# Antibody mutations at the interface with an MSS4 homolog

The target is the guanine nucleotide exchange factor MSS4 homolog from Polyneoptera.

Target sequence: MTSQELGPIPKVSTICSLEEQVKDGKNRHLVKCQRCPSKILNPGMAVYKQVEFPLPYMKKKSDASNSTEEEVVKDYWVVDDMYHFENVGFSNTISGIKYLACADCEVGPIGWFDIAAKTSYVALSRVLHGHG

Starting antibody Fv, numbered sequentially along each chain: VH: QVQLQQSGPRLVRPSQTLSLTCAISGDSDSKSGKKRSWIRQSPSRGLEWLGRTNLRAPGSNDYAVSVKSRITVNPDTSRNQFTLQLNSVTPEDTALYYCARMQLIKFAVFFAYWGQGTLVTVSS VL: QSALTQPASVSGSPGQSITISCTGTSSDIGDGFGVTWYQQHPDKAPKVLLYYVDKRLSGVSSRFSGSKSGNTASLTISGLQAEDQADYHCSSLTSSNLYVFGGGTKLTVL

Computed backbone of the complex, before any changes:
Amino acid sequence: MTSQELGPIPKVSTICSLEEQVKDGKNRHLVKCQRCPSKILNPGMAVYKQVEFPLPYMKKKSDASNSTEEEVVKDYWVVDDMYHFENVGFSNTISGIKYLACADCEVGPIGWFDIAAKTSYVALSRVLHGHG
Amino acid sequence: QVQLQQSGPRLVRPSQTLSLTCAISGDSDSKSGKKRSWIRQSPSRGLEWLGRTNLRAPGSNDYAVSVKSRITVNPDTSRNQFTLQLNSVTPEDTALYYCARMQLIKFAVFFAYWGQGTLVTVSS
Amino acid sequence: QSALTQPASVSGSPGQSITISCTGTSSDIGDGFGVTWYQQHPDKAPKVLLYYVDKRLSGVSSRFSGSKSGNTASLTISGLQAEDQADYHCSSLTSSNLYVFGGGTKLTVL
Repeated sequence: MTSQELGPIPKVSTICSLEEQVKDGKNRHLVKCQRCPSKILNPGMAVYKQVEFPLPYMKKKSDASNSTEEEVVKDYWVVDDMYHFENVGFSNTISGIKYLACADCEVGPIGWFDIAAKTSYVALSRVLHGHG
Repeated sequence: QVQLQQSGPRLVRPSQTLSLTCAISGDSDSKSGKKRSWIRQSPSRGLEWLGRTNLRAPGSNDYAVSVKSRITVNPDTSRNQFTLQLNSVTPEDTALYYCARMQLIKFAVFFAYWGQGTLVTVSS
Repeated sequence: QSALTQPASVSGSPGQSITISCTGTSSDIGDGFGVTWYQQHPDKAPKVLLYYVDKRLSGVSSRFSGSKSGNTASLTISGLQAEDQADYHCSSLTSSNLYVFGGGTKLTVL
């Protein structure tokens, strides 16, 4: 079991196996926001990789809960051309990275962006996967 | 097809609250356009973004640092409107005020839809 | 003042090219993701020309082009025409997710 199966799990396509999520190293399914209808990535637009990175727990921007707690997330959809995104936004810049969020409802962080490498990492556990 | 129509008083006395309303019609774009902003323009400072509200994230507003202590932007979804309240105005708040709808294309954020503008004069 | 610095005015003759600069910080422009350029004629709301540095909206002439180098974005207008006489504004989304405009540039076509 990977850590991605313990985070937010897509309701429509709850899948415990990476084989069902990955085709030819890329996202098999549409990647969507967990909280609103926003589309993030069409099928085949991102590469699956494991990279350990501490992400703050997800919350809404208006949420008054403690946002400083982090968990290490390791399963990512990696995007090295930002034009592959349908919809994504940024929340903050910290030490050479930006946290990613849904551009519509601003829930996040759903991942992180390496400013120097211009590479985005979208956490599998923080998005929904649809059938495309 | 998206239209933003502004209303509100054009003369406000110093220390009072400037209140403007923006009504939106023709907005069928479900992918974006849920963020609503106020922008003002003066000869001395040019365009100034003042703040926004997000209909998809109630209570999640952002305001420019220069006005943060005095500004409120409120949605009124029942009337498909949103308002600007700017407290404790001075003559330096005299400007042409616009409401605008944010457009998002990929990462890009810009304002493609603007109201007609309301020139607000602050004077005694 | 404005977080983004533009020249107050520029001028050019019909048929020539001109460039308008927009300078900010690394977090606003250098490391940022979107410089948007607006054209504004008198008594009109601004219109978007370019977004994301160099992407034209549908219907915008290819005479308008954009670029970025370091902390400076540039709008270039080639084949200058009389109707290009207007105010031009740059803008960016800051690292704090706030929106900022440049001070504006008046273009005069001689």

All structures and outcomes described here are computed from models of the interface, not measured by experiment.

1. The first mutant changes heavy-chain leucine 104 to glutamine and light-chain phenylalanine 33 to valine. The leucine rests against target Asn87 and Ala103, the phenylalanine against target Phe90, Lys98 and Phe113. Predicted binding is improved, and this becomes the working design. Gln104 only grazes target Val88 and Ala103, Val33 keeps just Phe90, and heavy-chain Lys35 loses its salt bridge to target Glu106. These sparser contacts do not explain the gain, although glutamine may suit the polar surroundings better.

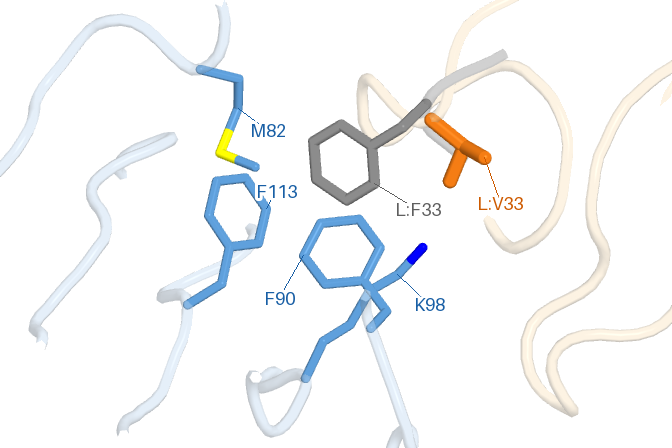
Light-chain phenylalanine 33 to valine, with the old side chain gray, the new one orange, and target Met82, Phe90, Lys98 and Phe113 blue. Each close-up shows one of several predicted models, with close polar atoms joined by dashes; the description keeps to bonds found in a majority of the models.

2. In the light chain, glycine 32 to glutamine is paired with lysine 55 to isoleucine. The glycine brushes target Lys118, and the lysine lies against target Tyr83. Predicted binding is greatly reduced, and the pair is set aside. The mutant cannot be placed reliably on the target, so the cause is uncertain; replacing a flexible glycine or removing a charge could each matter.

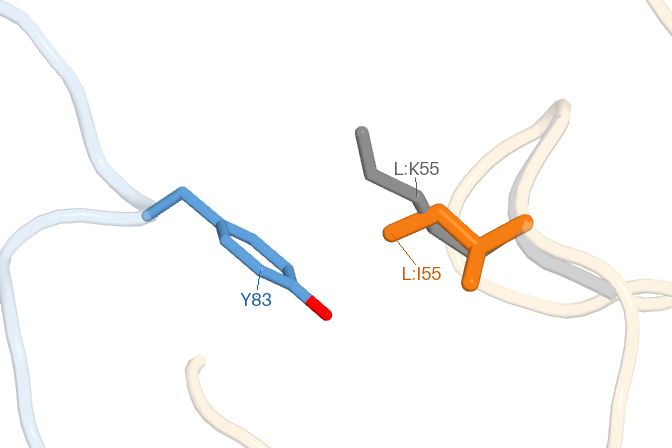
Light-chain lysine 55 to isoleucine beside target Tyr83, superimposed on the working design's pose.

3. Heavy-chain phenylalanine 107 to methionine accompanies light-chain serine 27 to asparagine. The phenylalanine, in CDR-H3, meets target Met82, Val88 and Phe90; the serine has no stable contact. This pair improves predicted binding and is carried forward. Met107 lies against target Met82, Phe85 and Val88, while Asn27 finds no lasting partner. A flexible side chain may fit this hydrophobic patch more easily than a rigid ring.

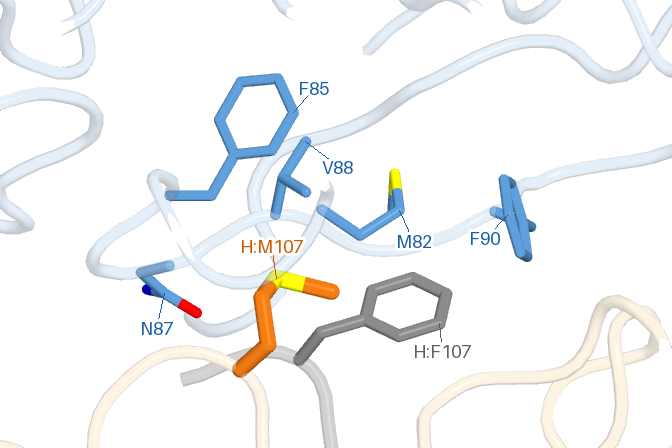
Heavy-chain phenylalanine 107 to methionine among target Met82, Phe85, Val88 and Phe90.

4. Next come heavy-chain serine 60 to glutamine and light-chain tyrosine 52 to isoleucine. The serine touches target Lys61 and Ser62; the tyrosine leans on target Tyr83 and hydrogen-bonds to its backbone. Predicted binding is reduced, so the working design stands. Gln60 adds hydrogen bonds to the backbone of both its partners, but Ile52 touches Tyr83 without bonding, and heavy-chain Ala57 leaves target Glu106. The losses may outweigh the new bonds.

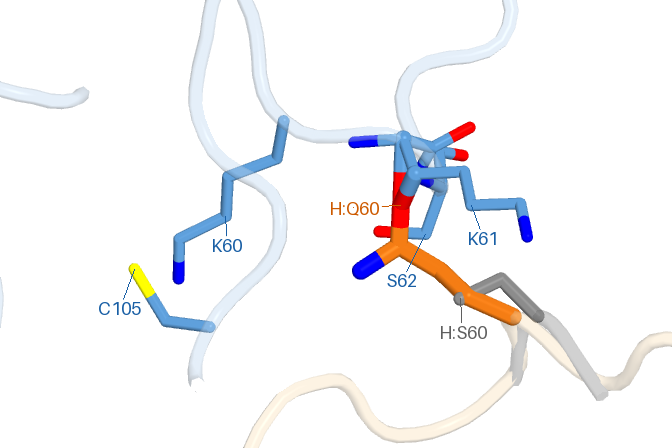
Heavy-chain serine 60 to glutamine near target Lys61 and Ser62.

5. Both mutations here lie in CDR-H2: heavy-chain asparagine 54 to serine and serine 60 to isoleucine. Asn54 hydrogen-bonds to target Glu106 and the backbone of target Asp104, while Ser60 adjoins target Lys61 and Ser62. Predicted binding is sharply reduced, and neither is kept. No dependable bound arrangement emerges. Serine may be too short to reproduce the amide's bonds, and isoleucine may crowd position 60.

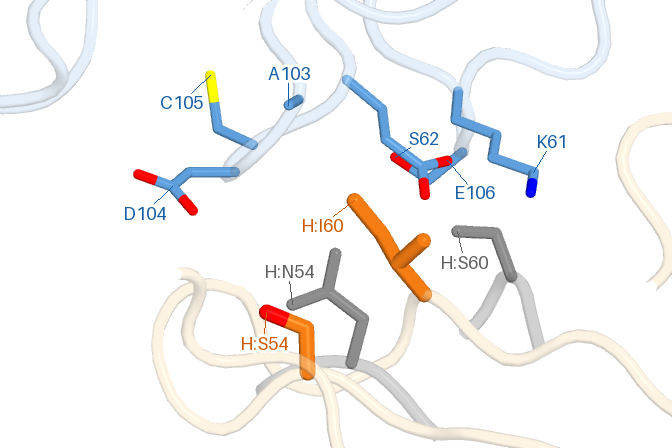
Heavy-chain asparagine 54 to serine and serine 60 to isoleucine, with target Lys61, Ser62, Asp104 and Glu106.

6. Heavy-chain asparagine 54 to histidine is combined with heavy-chain alanine 57 to lysine. The asparagine bonds to target Asp104 and Glu106, and the alanine sits against that glutamate. The result is much reduced predicted binding, and the mutant is dropped. Its position on the target is uncertain. Lysine might complement this acidic loop in charge, but either larger side chain could disturb a close fit.

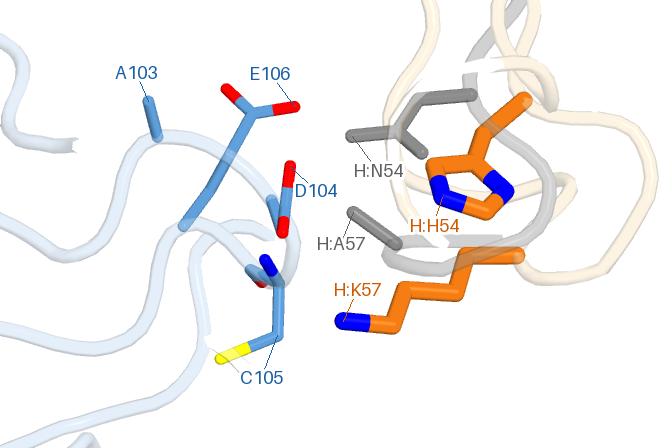
Heavy-chain asparagine 54 to histidine and alanine 57 to lysine near target Asp104 and Glu106, superimposed on the working design's pose.

7. This mutant takes heavy-chain methionine 107 to valine and light-chain valine 33 to phenylalanine, its starting identity. The methionine contacts target Met82, Phe85 and Val88; the light-chain valine reaches only target Phe90. Predicted binding is improved, and both enter the working design. Val107 settles against target Tyr83 and Phe85, while Phe33 spreads across target Met82, Val88, Gly89 and Phe90. The positions appear to share one surface, with a compact heavy-chain residue perhaps leaving room for the light-chain ring.

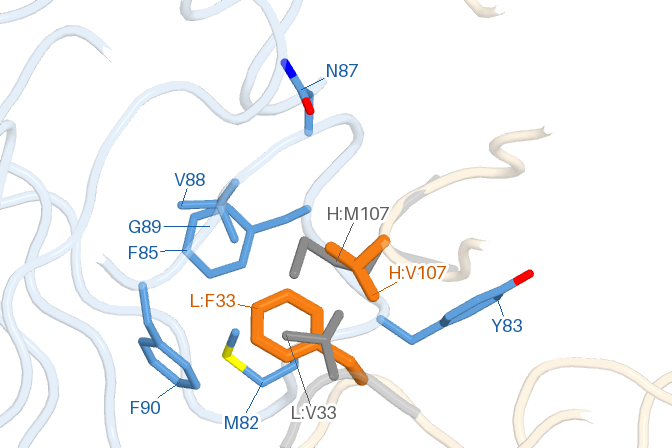
Heavy-chain methionine 107 to valine and light-chain valine 33 to phenylalanine, with target Met82, Tyr83, Phe85, Val88 and Phe90.

8. Heavy-chain serine 60 to tryptophan joins light-chain tyrosine 52 to phenylalanine. The serine sits beside target Lys61 and Ser62, the tyrosine beside target Tyr83. With predicted binding strongly reduced, neither is adopted. Trp60 contacts target Lys61 and Glu106, and Phe52 stays on Tyr83. Heavy-chain Arg52 gains a salt bridge to Glu106, but heavy-chain Val107 loses contact with Tyr83 and heavy-chain Lys106 loses its bond to that residue's backbone. The bulky indole may shift the wider interface.

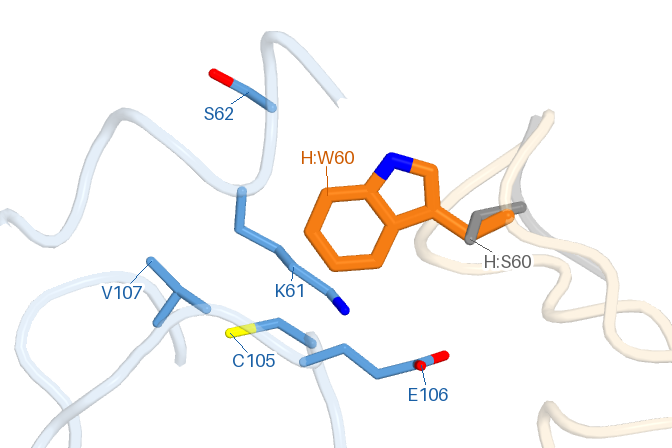
Heavy-chain serine 60 to tryptophan near target Lys61, Ser62 and Glu106.

9. The light chain receives lysine 55 to tryptophan and serine 95 to tyrosine. Lys55 touches target Tyr83, and Ser95, in CDR-L3, hydrogen-bonds to target Lys98. Predicted binding is greatly reduced, leaving the working design in place. Trp55 retains Tyr83, while Tyr95 contacts target Phe90, Lys98 and Phe113 and bonds to Lys98 through its own backbone. Light-chain Asn97 switches its hydrogen bond from target Glu106 to the Phe90 backbone, suggesting that the added bulk disrupts a useful polar arrangement.

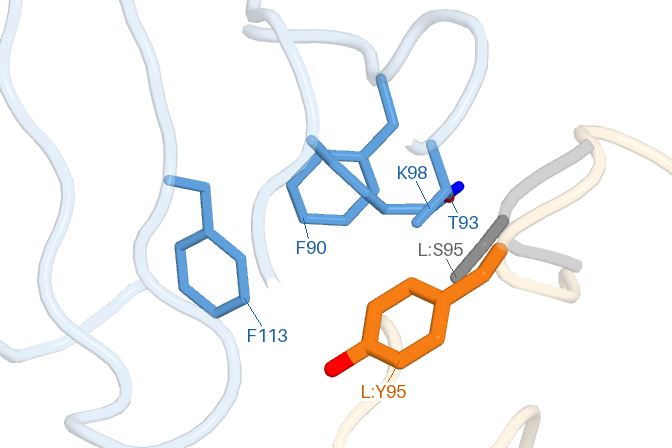
Light-chain serine 95 to tyrosine among target Phe90, Thr93, Lys98 and Phe113.

10. Heavy-chain asparagine 54 to histidine now comes with heavy-chain arginine 56 to histidine. Asn54 bonds to target Asp104 and Glu106, and Arg56 lies along Asp104. The pair leaves predicted binding greatly reduced and is discarded. His54 merely skims Asp104, His56 has no stable partner, and heavy-chain Lys35 loses its bond to the backbone of target Ala103. The rings seem unable to reproduce the hold on this acidic loop.

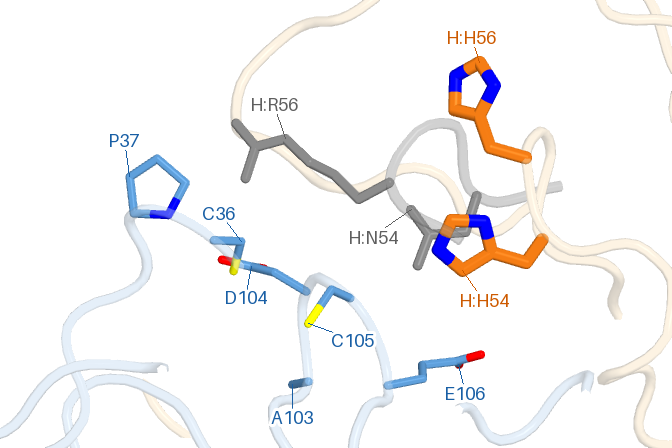
Heavy-chain asparagine 54 to histidine and arginine 56 to histidine, with target Ala103, Asp104, Cys105 and Glu106.

11. Heavy-chain valine 107 to isoleucine is tested with light-chain serine 26 to leucine. The valine contacts target Tyr83 and Phe85; the serine just reaches target Lys98. Predicted binding is essentially unchanged, and the working design is retained. Ile107 adds target Met82 and Asn87, Leu26 makes no lasting contact, and light-chain Phe33 loses target Val88. Gain and loss may cancel on the shared surface.

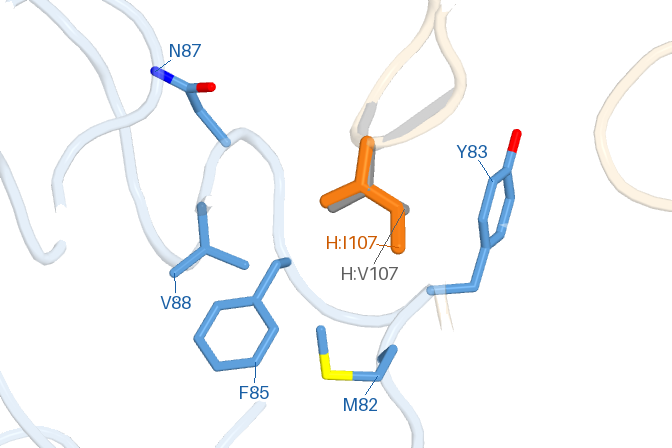
Heavy-chain valine 107 to isoleucine among target Met82, Tyr83, Phe85 and Asn87.

12. The next pair is heavy-chain lysine 31 to leucine and light-chain valine 53 to leucine. The lysine grazes target Pro37 and Asp104, while the valine has no consistent partner. Predicted binding stays about the same, and neither is carried forward. Leu31 rests on Asp104 and Leu53 remains unengaged. Light-chain Phe33 loses target Val88 and light-chain Asn97 its bond to target Glu106, possibly offsetting the new contact.

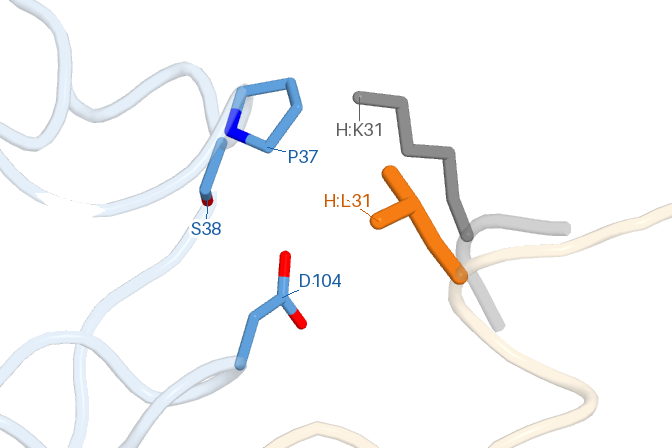
Heavy-chain lysine 31 to leucine near target Pro37, Ser38 and Asp104.

13. Heavy-chain glutamine 104 to histidine is paired with light-chain lysine 55 to isoleucine. In the working design, the glutamine now hydrogen-bonds to target Asn87, and the lysine contacts target Tyr83. Predicted binding is sharply reduced, so both are rejected. His104 only brushes target Asn87 and Ala103. Ile55 still touches Tyr83, but heavy-chain Lys106 no longer bonds to that residue's backbone. Lost hydrogen bonds are a plausible cause, though either mutation could be responsible.

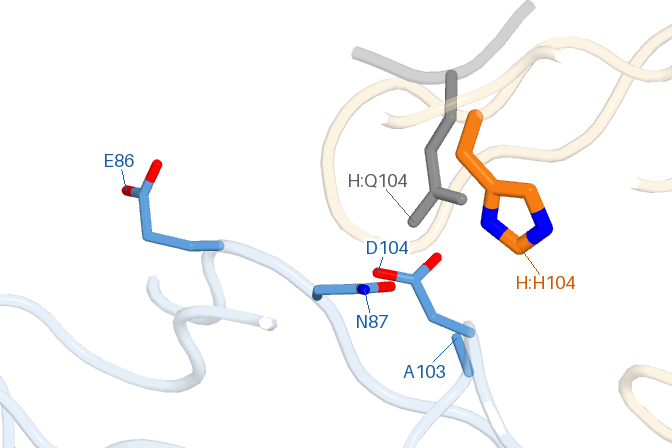
Heavy-chain glutamine 104 to histidine near target Glu86, Asn87, Ala103 and Asp104.

14. Light-chain asparagine 27 to serine accompanies light-chain tyrosine 51 to phenylalanine, in the framework. The old residues lightly touch target Lys98 and Tyr83, respectively. Predicted binding is effectively unchanged, and the working design stands. Ser27 has no stable contact, and Phe51 remains at the edge of Tyr83. Tolerance of this reversion suggests that the gain in mutant 3 comes mainly from heavy-chain position 107.

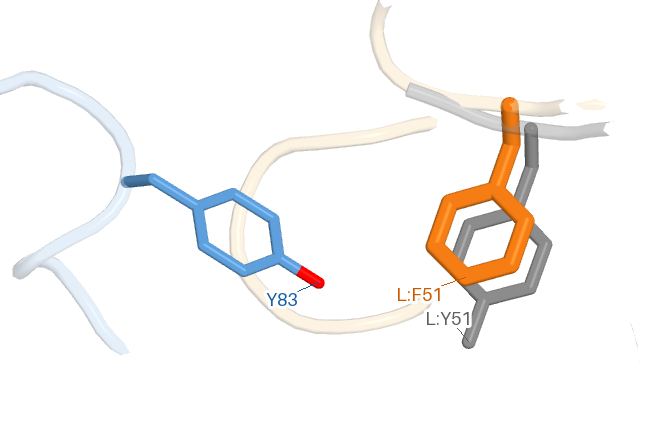
Light-chain tyrosine 51 to phenylalanine beside target Tyr83.

15. This mutant combines heavy-chain alanine 57 to tyrosine with light-chain serine 26 to glutamate. The alanine abuts target Glu106, and the serine grazes target Lys98. Predicted binding is reduced, and neither is retained. Tyr57 reaches target Cys36, Asp104 and Cys105, while Glu26 finds no steady partner. Target Glu106 gains a salt bridge with heavy-chain Lys35 but loses hydrogen bonds from heavy-chain Asn54 and light-chain Asn97, apparently a poor exchange.

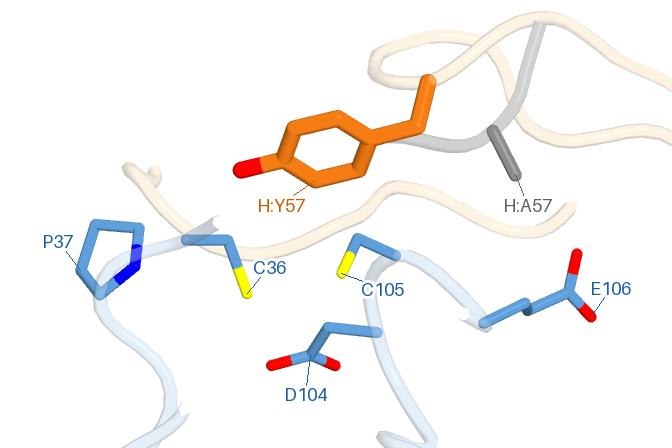
Heavy-chain alanine 57 to tyrosine among target Cys36, Asp104, Cys105 and Glu106.

16. Heavy-chain glycine 59 to asparagine comes with light-chain lysine 55 to phenylalanine. The glycine skims target Ser62, and the lysine lies on target Tyr83. The pair reduces predicted binding and is set aside. Both replacements keep those contacts, but light-chain Asn97 loses its bond to target Glu106. The local contacts explain little; that bond, the lysine's charge or the glycine's backbone freedom may matter.

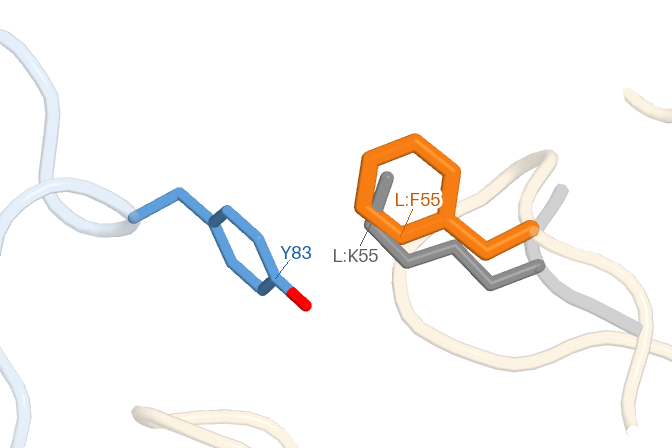
Light-chain lysine 55 to phenylalanine beside target Tyr83.

17. Heavy-chain glutamine 104 to isoleucine is combined with light-chain asparagine 97 to glycine. The two amides hydrogen-bond to target Asn87 and Glu106, respectively. Predicted binding is greatly reduced, and the mutant is dropped. Ile104 scarcely reaches target Asp104, and Gly97 has no lasting contact. Neither offers a side-chain hydrogen bond, and a new bond from heavy-chain Ser60 to Glu106 seems insufficient compensation.

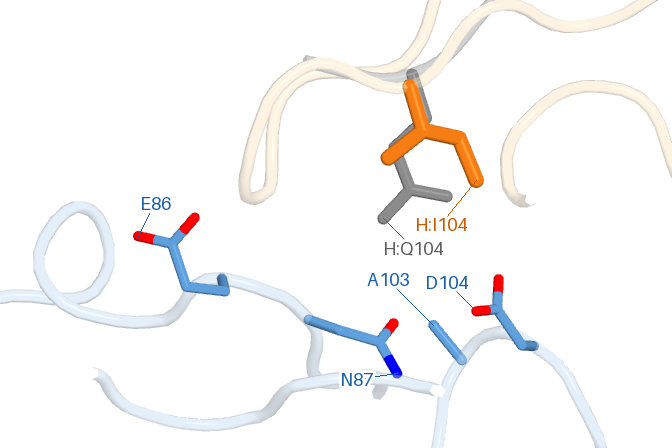
Heavy-chain glutamine 104 to isoleucine near target Asn87, Ala103 and Asp104.

The best design overall is mutant 7, with a confidently modelled interface and predicted binding greatly improved over the start. Its net mutations are heavy-chain leucine 104 to glutamine, heavy-chain phenylalanine 107 to valine and light-chain serine 27 to asparagine.

Final sequence: VH: QVQLQQSGPRLVRPSQTLSLTCAISGDSDSKSGKKRSWIRQSPSRGLEWLGRTNLRAPGSNDYAVSVKSRITVNPDTSRNQFTLQLNSVTPEDTALYYCARMQQIKVAVFFAYWGQGTLVTVSS VL: QSALTQPASVSGSPGQSITISCTGTSNDIGDGFGVTWYQQHPDKAPKVLLYYVDKRLSGVSSRFSGSKSGNTASLTISGLQAEDQADYHCSSLTSSNLYVFGGGTKLTVL

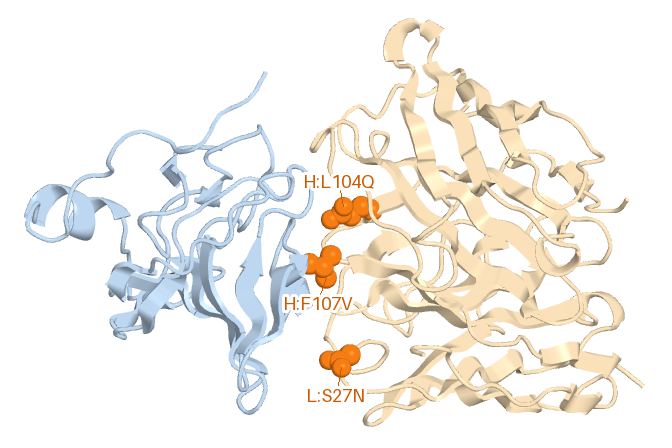
The final complex, with the target pale blue, the antibody pale orange and side chains that differ from the start as orange spheres.

On the target's hydrophobic surface from Met82 to Phe90, the predictions favor valine or isoleucine at heavy-chain 107 together with phenylalanine at light-chain 33. Around this patch they favor side chains with polar ends: heavy-chain Gln104 bonding to target Asn87, heavy-chain Lys106 pairing with target Glu86, and light-chain Tyr52 and Lys55 against target Tyr83.

At the target's acidic loop from Ala103 to Glu106, they favor the hydrogen-bond donors heavy-chain Lys35, heavy-chain Asn54 and light-chain Asn97, with heavy-chain Arg56 alongside. Small residues are preferred at heavy-chain 57 and 60 and light-chain 95, which face target Glu106, Lys61 and Lys98, respectively. Because the mutations come in pairs, these individual preferences remain inferences. Taken together, the predictions argue against enlarging the small residues, replacing the bonding amides or making light-chain 55 hydrophobic, even when the new side chain touches more of the target.